Target, regulatory protein RecX from Actinomycetota: MGTDADPAQARARALRFLGHQDRSCREVEVRLERYGYTEPVIAEVVKWLQGLGYLDDVRYAQAFTEEKLRAGWGPVRIRQALLRKGVVPDVVAEQLRGGGEALALVEMVRRRFGALAEQDPRAARRKAEGFLARNGHEWDVIRQVVQSALGARVENGRDAGET

Starting nanobody, numbered sequentially along the chain: QVQLQESGGGLVQAGGSLRLSCAASRSPHRITLMNWYRQPPGMQRELVATIDNDGETFYADSVKGRFTISRDRARNTVYLQMNSLKPEDTGVYYCNAIEKTRRGSRIISYWGQGTQVTVSS

All structures and binding changes come from a model's prediction of each variant's interface, not from measurement.

## Round 1: Positions 98 and 106

The substitutions p.Ile98Arg + p.Arg106Tyr give a large predicted loss. In the starting CDR3, Ile98 rests against target Tyr54, and Arg106 against target His20 and Gln21. The variant cannot be placed reliably. A long, charged side chain may suit the tyrosine ring poorly, but either substitution could be responsible.

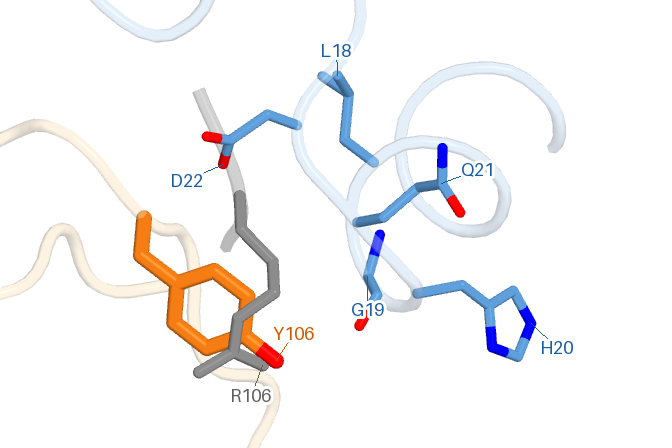
The p.Arg106Tyr site, overlaid on the earlier pose, with the old side chain gray, the new one orange and target Leu18 to Asp22 blue. In every panel, a dashed line is a polar contact in that particular model; the text follows the consensus of the predictions, so the two can differ.

## Round 2: Positions 32 and 98

With p.Thr32Ile + p.Ile98Phe, computed binding goes down sharply. Binder Thr32 hydrogen-bonds to target Tyr54, which an isoleucine side chain cannot do, and phenylalanine may crowd the same ring. Without a dependable pose, both explanations are conjecture.

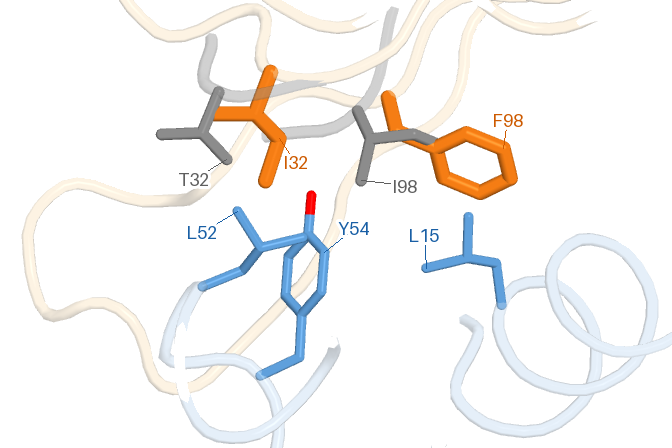
The substitutions p.Thr32Ile + p.Ile98Phe beside target Leu15, Leu52 and Tyr54.

## Round 3: Positions 58, 99, 104 and 107

The predicted effect of p.Phe58Met + p.Glu99Asp + p.Gly104Leu + p.Ile107Met is strongly negative. In the parent sequence, Phe58 lies against target Arg11 and Trp48, Gly104 bonds through its backbone to target Arg59, and Ile107 covers target Leu15, Leu18 and Tyr54. These sites change together and no clear arrangement emerges, so the cause is unresolved.

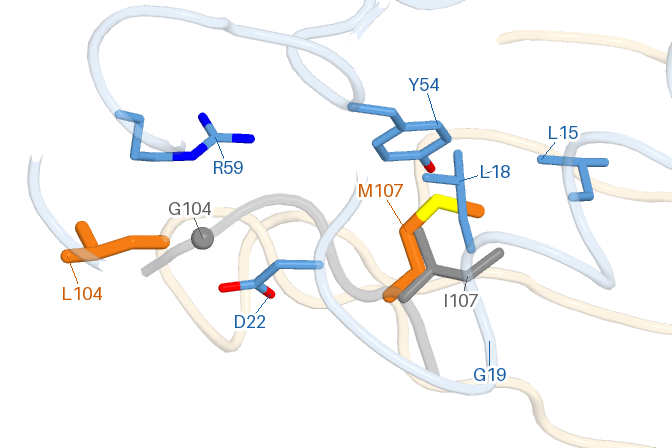
An overlay of p.Gly104Leu + p.Ile107Met on the earlier pose, near target Leu18, Tyr54 and Arg59.

## Round 4: Positions 105 and 109

The pair p.Ser105Asn + p.Ser109Met brings a predicted gain and becomes the parent sequence. Binder Asn105 keeps serine's hydrogen bonds to target Asp22 and the Arg23 backbone. It adds bonds to target Arg59 and the Asp56 backbone while nestling against Tyr54, Leu55 and Asp56. An amide both donates and accepts hydrogen bonds, which plausibly suits this polar site.

Binder Met109 reaches target Leu15, where serine made no lasting contact, although binder Arg106 loses its backbone bond to target Asp22. Either substitution, or both, could supply the gain.

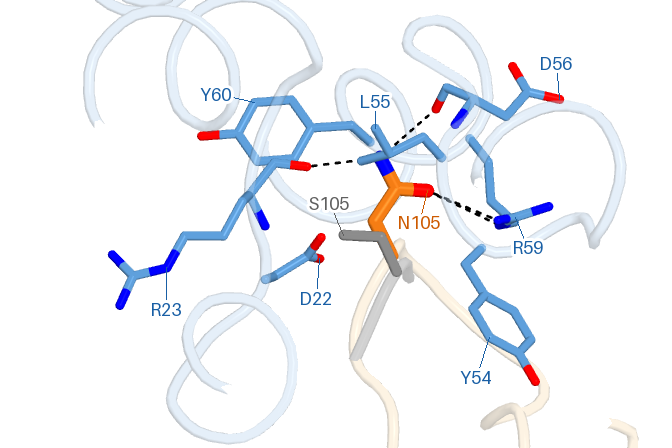
The p.Ser105Asn site among target Asp22, Arg23, Asp56 and Arg59.

## Round 5: Positions 58, 100, 104 and 109

The variant p.Phe58Asp + p.Lys100Ser + p.Gly104Asp + p.Met109Val is expected to be a much weaker binder. Its placement is uncertain, but shorter side chains may withdraw packing: Phe58 from target Arg11 and Trp48, Lys100 from target Gly53 and Tyr54, and Met109 from target Leu15.

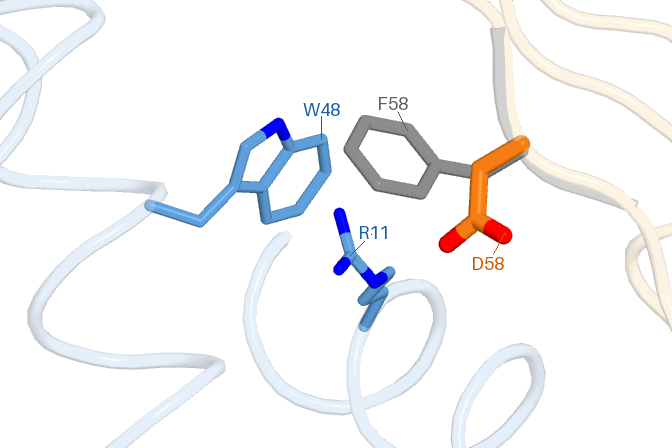
The substitution p.Phe58Asp on the earlier pose, beside target Arg11 and Trp48.

## Round 6: Positions 35 and 98

Combining p.Asn35Ala + p.Ile98Trp produces a large predicted loss. The parent's Asn35 only grazes target Leu15, while its Ile98 meets target Tyr54. As with arginine and phenylalanine at 98, no trustworthy complex results. This suggests limited room, though none was tested alone.

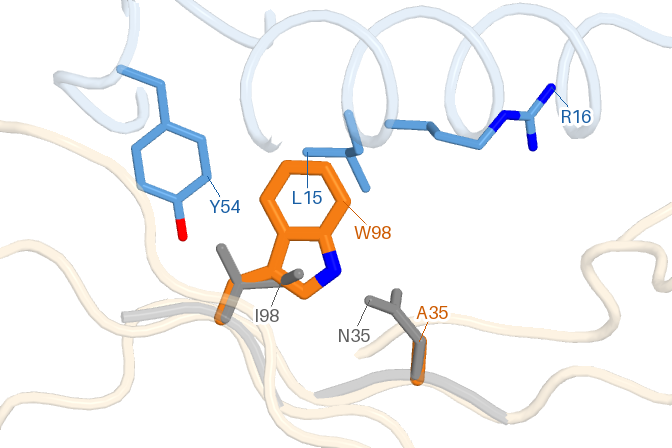
An overlay of p.Asn35Ala + p.Ile98Trp on the earlier pose, with target Leu15, Arg16 and Tyr54.

## Round 7: Positions 32 and 33

After p.Thr32Ile + p.Leu33Val, the modelled interface deteriorates badly. Binder Leu33 occupies a hydrophobic patch formed by target Leu15, Trp48, Leu52 and Tyr54, which the shorter valine scarcely reaches. Binder Ile32 contacts target Leu52 and Tyr54 but lacks threonine's hydrogen bond. Both reach and polarity may matter.

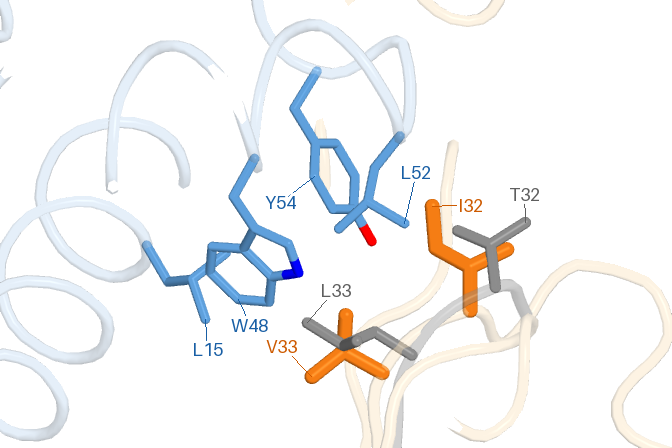
The substitutions p.Thr32Ile + p.Leu33Val with target Leu15, Trp48, Leu52 and Tyr54.

## Round 8: Positions 50 and 105

For p.Thr50Val + p.Asn105Arg, the predicted effect is severely negative. Binder Thr50 merely brushes target Trp48, and valine is similar in size. Suspicion therefore falls on arginine, which would replace Asn105's compact hydrogen-bonding group with a positive charge near target Arg59. No reliable pose confirms this.

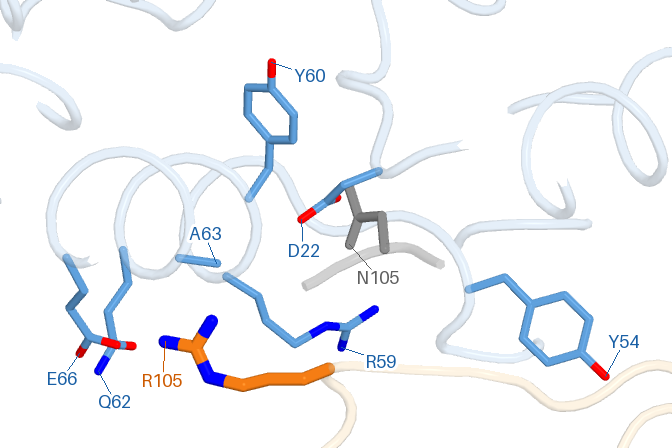
The substitution p.Asn105Arg on the earlier pose, near target Asp22, Arg59 and Glu66.

## Round 9: Positions 58, 59, 98 and 106

With p.Phe58Leu + p.Tyr59Lys + p.Ile98Thr + p.Arg106Ile, computed binding goes down. The replaced residues keep their partners, and Thr98 even adds hydrogen bonding to target Tyr54. The cost may be indirect: binder Leu33 loses its packing against that tyrosine, Arg103 its salt bridge to target Glu66, and Asn105 its backbone bond to target Asp22.

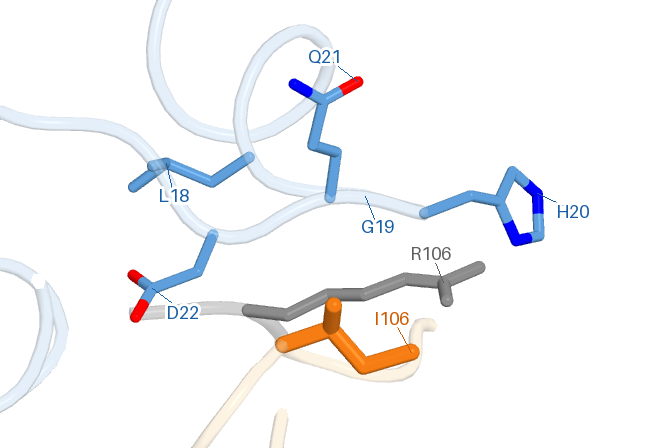
The p.Arg106Ile site alongside target Leu18 to Asp22.

## Round 10: Positions 103 and 105 to 107

The set p.Arg103Glu + p.Asn105Asp + p.Arg106Lys + p.Ile107Phe gives a heavy predicted loss. Binder Glu103 cannot pair with the likewise negative target Glu66, Asp105 loses asparagine's network, and Lys106 leaves target Gln21. Binder Phe107 retains hydrophobic contact but drops the backbone bond to target Leu18. Much of CDR3's polar attachment is gone.

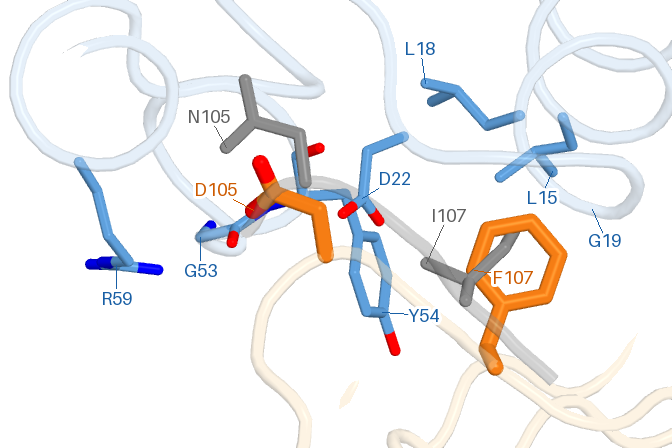
The substitutions p.Asn105Asp + p.Ile107Phe near target Leu18, Asp22, Tyr54 and Arg59.

## Round 11: Positions 104 and 105

The nanobody carrying p.Gly104Arg + p.Asn105Asp is expected to be a weaker binder. Its Asp105 forms a salt bridge with target Arg59 but no longer bonds to target Asp22 or Arg23, and its Arg104 loses glycine's backbone bond to that same Arg59. Bonds to target Glu66 and Leu18 also disappear. The new charge pair apparently cannot compensate for a disturbed loop.

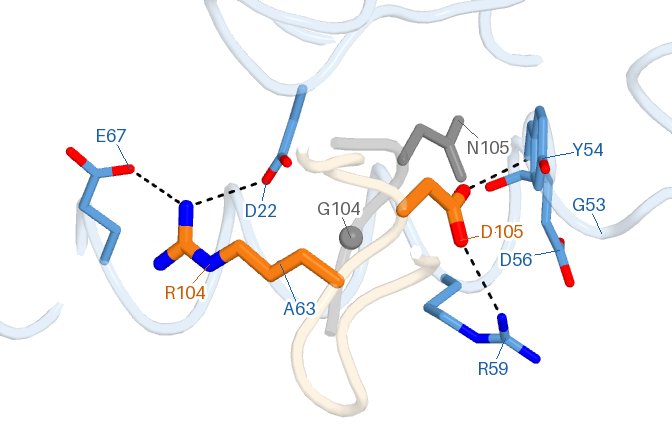
The substitutions p.Gly104Arg + p.Asn105Asp beside target Asp22, Asp56 and Arg59.

## Round 12: Positions 33 and 59

Under p.Leu33Pro + p.Tyr59Arg, the modelled interface deteriorates. Proline keeps leucine's hydrophobic partners, and binder position 59 stays peripheral. Despite added contacts with target Trp48, binder Thr32 lets go of target Tyr54, and Met109 of target Leu15. Proline's constrained backbone may reshape CDR1.

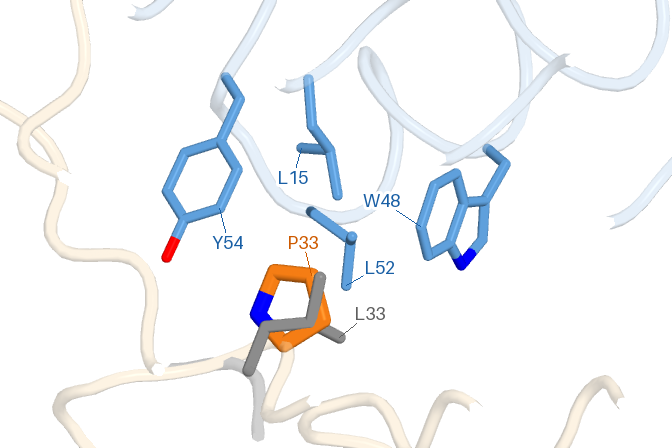
The p.Leu33Pro site with target Leu15, Trp48, Leu52 and Tyr54.

## Round 13: Positions 32 and 59

The pair p.Thr32Ser + p.Tyr59Met leaves computed binding essentially unchanged and is not kept. Serine preserves the hydroxyl, along with the hydrogen bond and packing to target Tyr54. Binder Met59 gives up only a glancing contact with target Ala8.

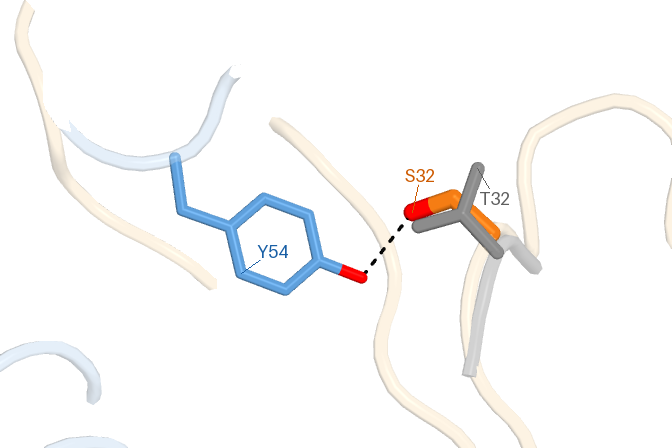
The substitution p.Thr32Ser beside target Tyr54.

## Round 14: Positions 33 and 58

The predicted effect of p.Leu33Tyr + p.Phe58Leu is strongly negative. No convincing pose emerges. Since binder Leu58 retained contact with target Arg11 and Trp48 in round 9, the likelier problem is a bulky, polar-tipped tyrosine in the hydrophobic patch.

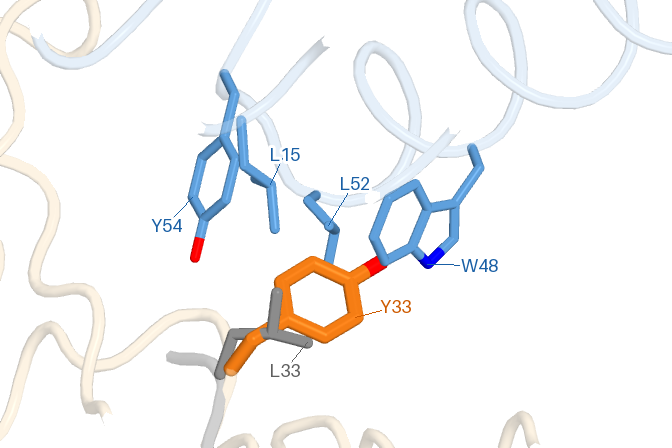
An overlay of p.Leu33Tyr on the earlier pose, among target Leu15, Trp48, Leu52 and Tyr54.

## Round 15: Positions 50, 58, 105 and 109

With p.Thr50Leu + p.Phe58Tyr + p.Asn105Lys + p.Met109Tyr, computed binding goes down steeply. Every side chain grows, and the complex is poorly defined. Lysine probably cannot reproduce binder Asn105's hydrogen bonds and may repel target Arg59, echoing round 8, though crowding elsewhere could contribute.

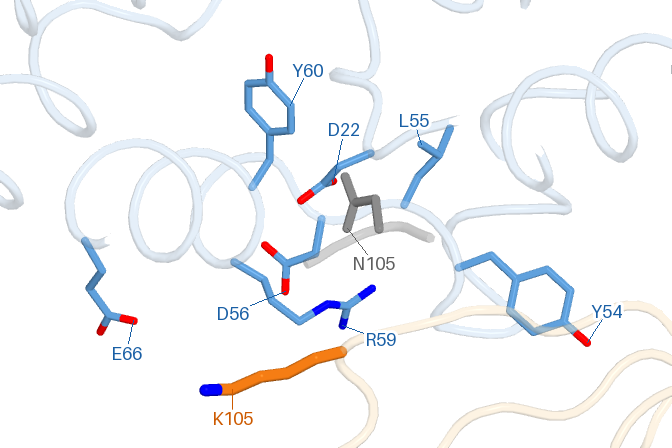
The substitution p.Asn105Lys on the earlier pose, near target Asp22, Asp56 and Arg59.

## Round 16: Positions 58, 98, 100 and 107

After p.Phe58Asn + p.Ile98Val + p.Lys100Arg + p.Ile107Val, the modelled interface improves, and this becomes the parent sequence. Binder Asn58 trades aromatic contact with target Trp48 for a hydrogen bond to target Arg11. Both valines stay against target Tyr54, with Val98 adding a backbone bond to it. Binder Val107 leaves target Leu15 but keeps its backbone bond to target Leu18. Binder Arg100, like lysine, touches target Tyr54 and sits near the positive target Arg59.

CDR1 also gains hydrogen bonds, from Thr32 to the target Leu52 backbone and from the Leu33 backbone to target Tyr54. Smaller side chains may let the loops settle closer, but no single substitution can be credited.

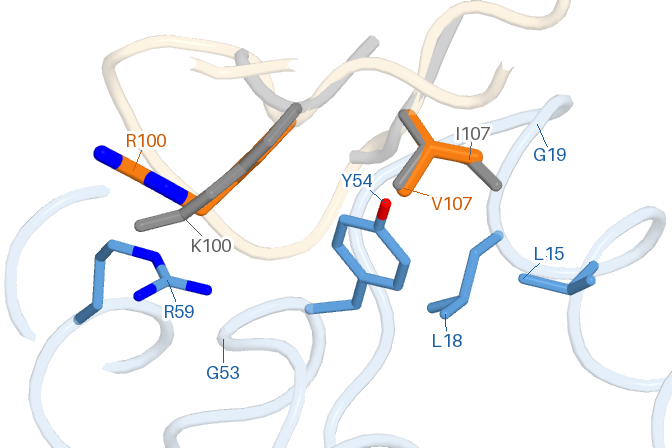
The substitutions p.Lys100Arg + p.Ile107Val with target Leu15, Leu18, Tyr54 and Arg59.

## Round 17: Positions 98 and 104

For p.Val98Ala + p.Gly104Asp, the predicted effect is about neutral, and the parent sequence stays. Alanine preserves the packing and backbone bond to target Tyr54, suggesting that little bulk is needed. Binder Asp104 loses glycine's bond to target Arg59, and Arg103 its salt bridge. New contacts with target Gly53 and Asp22 may compensate.

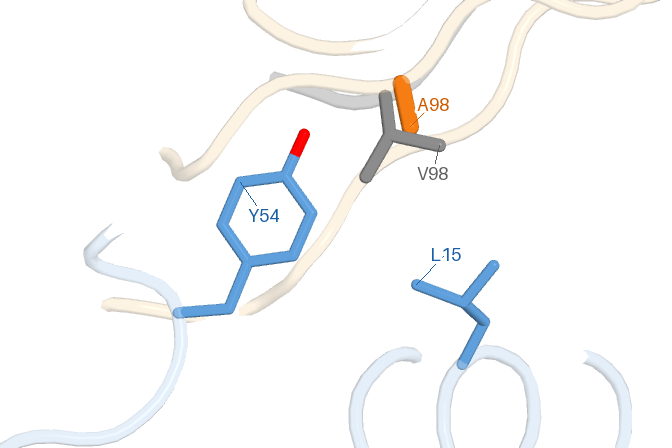
The p.Val98Ala site beside target Leu15 and Tyr54.

## Round 18: Positions 33, 58, 103 and 104

The combination p.Leu33Phe + p.Asn58Gly + p.Arg103His + p.Gly104Leu yields a large predicted loss. Phenylalanine still contacts the hydrophobic patch, but binder positions 33 and 98 lose their backbone bonds to target Tyr54. The other substitutions remove bonds to target Arg11, Glu66 and Arg59, so the damage may be cumulative.

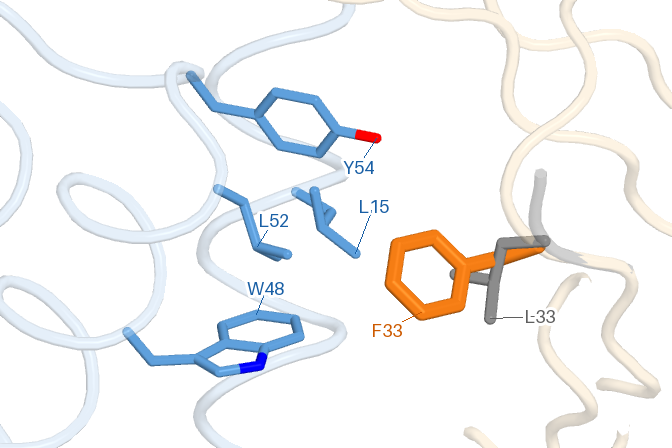
The p.Leu33Phe site, with the old binder overlaid on the new pose, near target Leu15, Trp48, Leu52 and Tyr54.

## What the predictions favor

The best design combines the substitutions of rounds 4 and 16 and is expected to be a much stronger binder than the starting nanobody, with a confidently modelled interface.

Final sequence: QVQLQESGGGLVQAGGSLRLSCAASRSPHRITLMNWYRQPPGMQRELVATIDNDGETNYADSVKGRFTISRDRARNTVYLQMNSLKPEDTGVYYCNAVERTRRGNRVIMYWGQGTQVTVSS

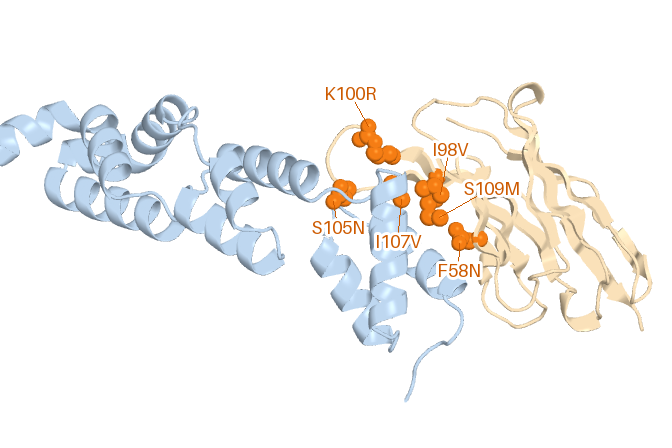
The final complex, with RecX pale blue, the nanobody pale orange and side chains that differ from the start as orange spheres.

The predictions favor a close fit around target Tyr54 and its hydrophobic neighbors. On the binder, that means leucine at 33, a small hydroxyl side chain at 32, and compact aliphatic residues at 98 and 107, with backbones free to hydrogen-bond. Binder Met109 against target Leu15 and Asn58 against target Arg11 accompany the gains, while framework Tyr37 and Leu47 rest on target Ala12.

At the polar site around target Asp22, Asp56 and Arg59, they favor a neutral amide at binder position 105. Binder Gly104 and Arg103 add polar bonds, although these appear dispensable in round 17.

They disfavor bulky residues at binder position 98, either charge at 105, loss of the hydroxyl at 32, and valine, proline or aromatics at 33. Because every round combines substitutions, these preferences are inferences rather than isolated effects.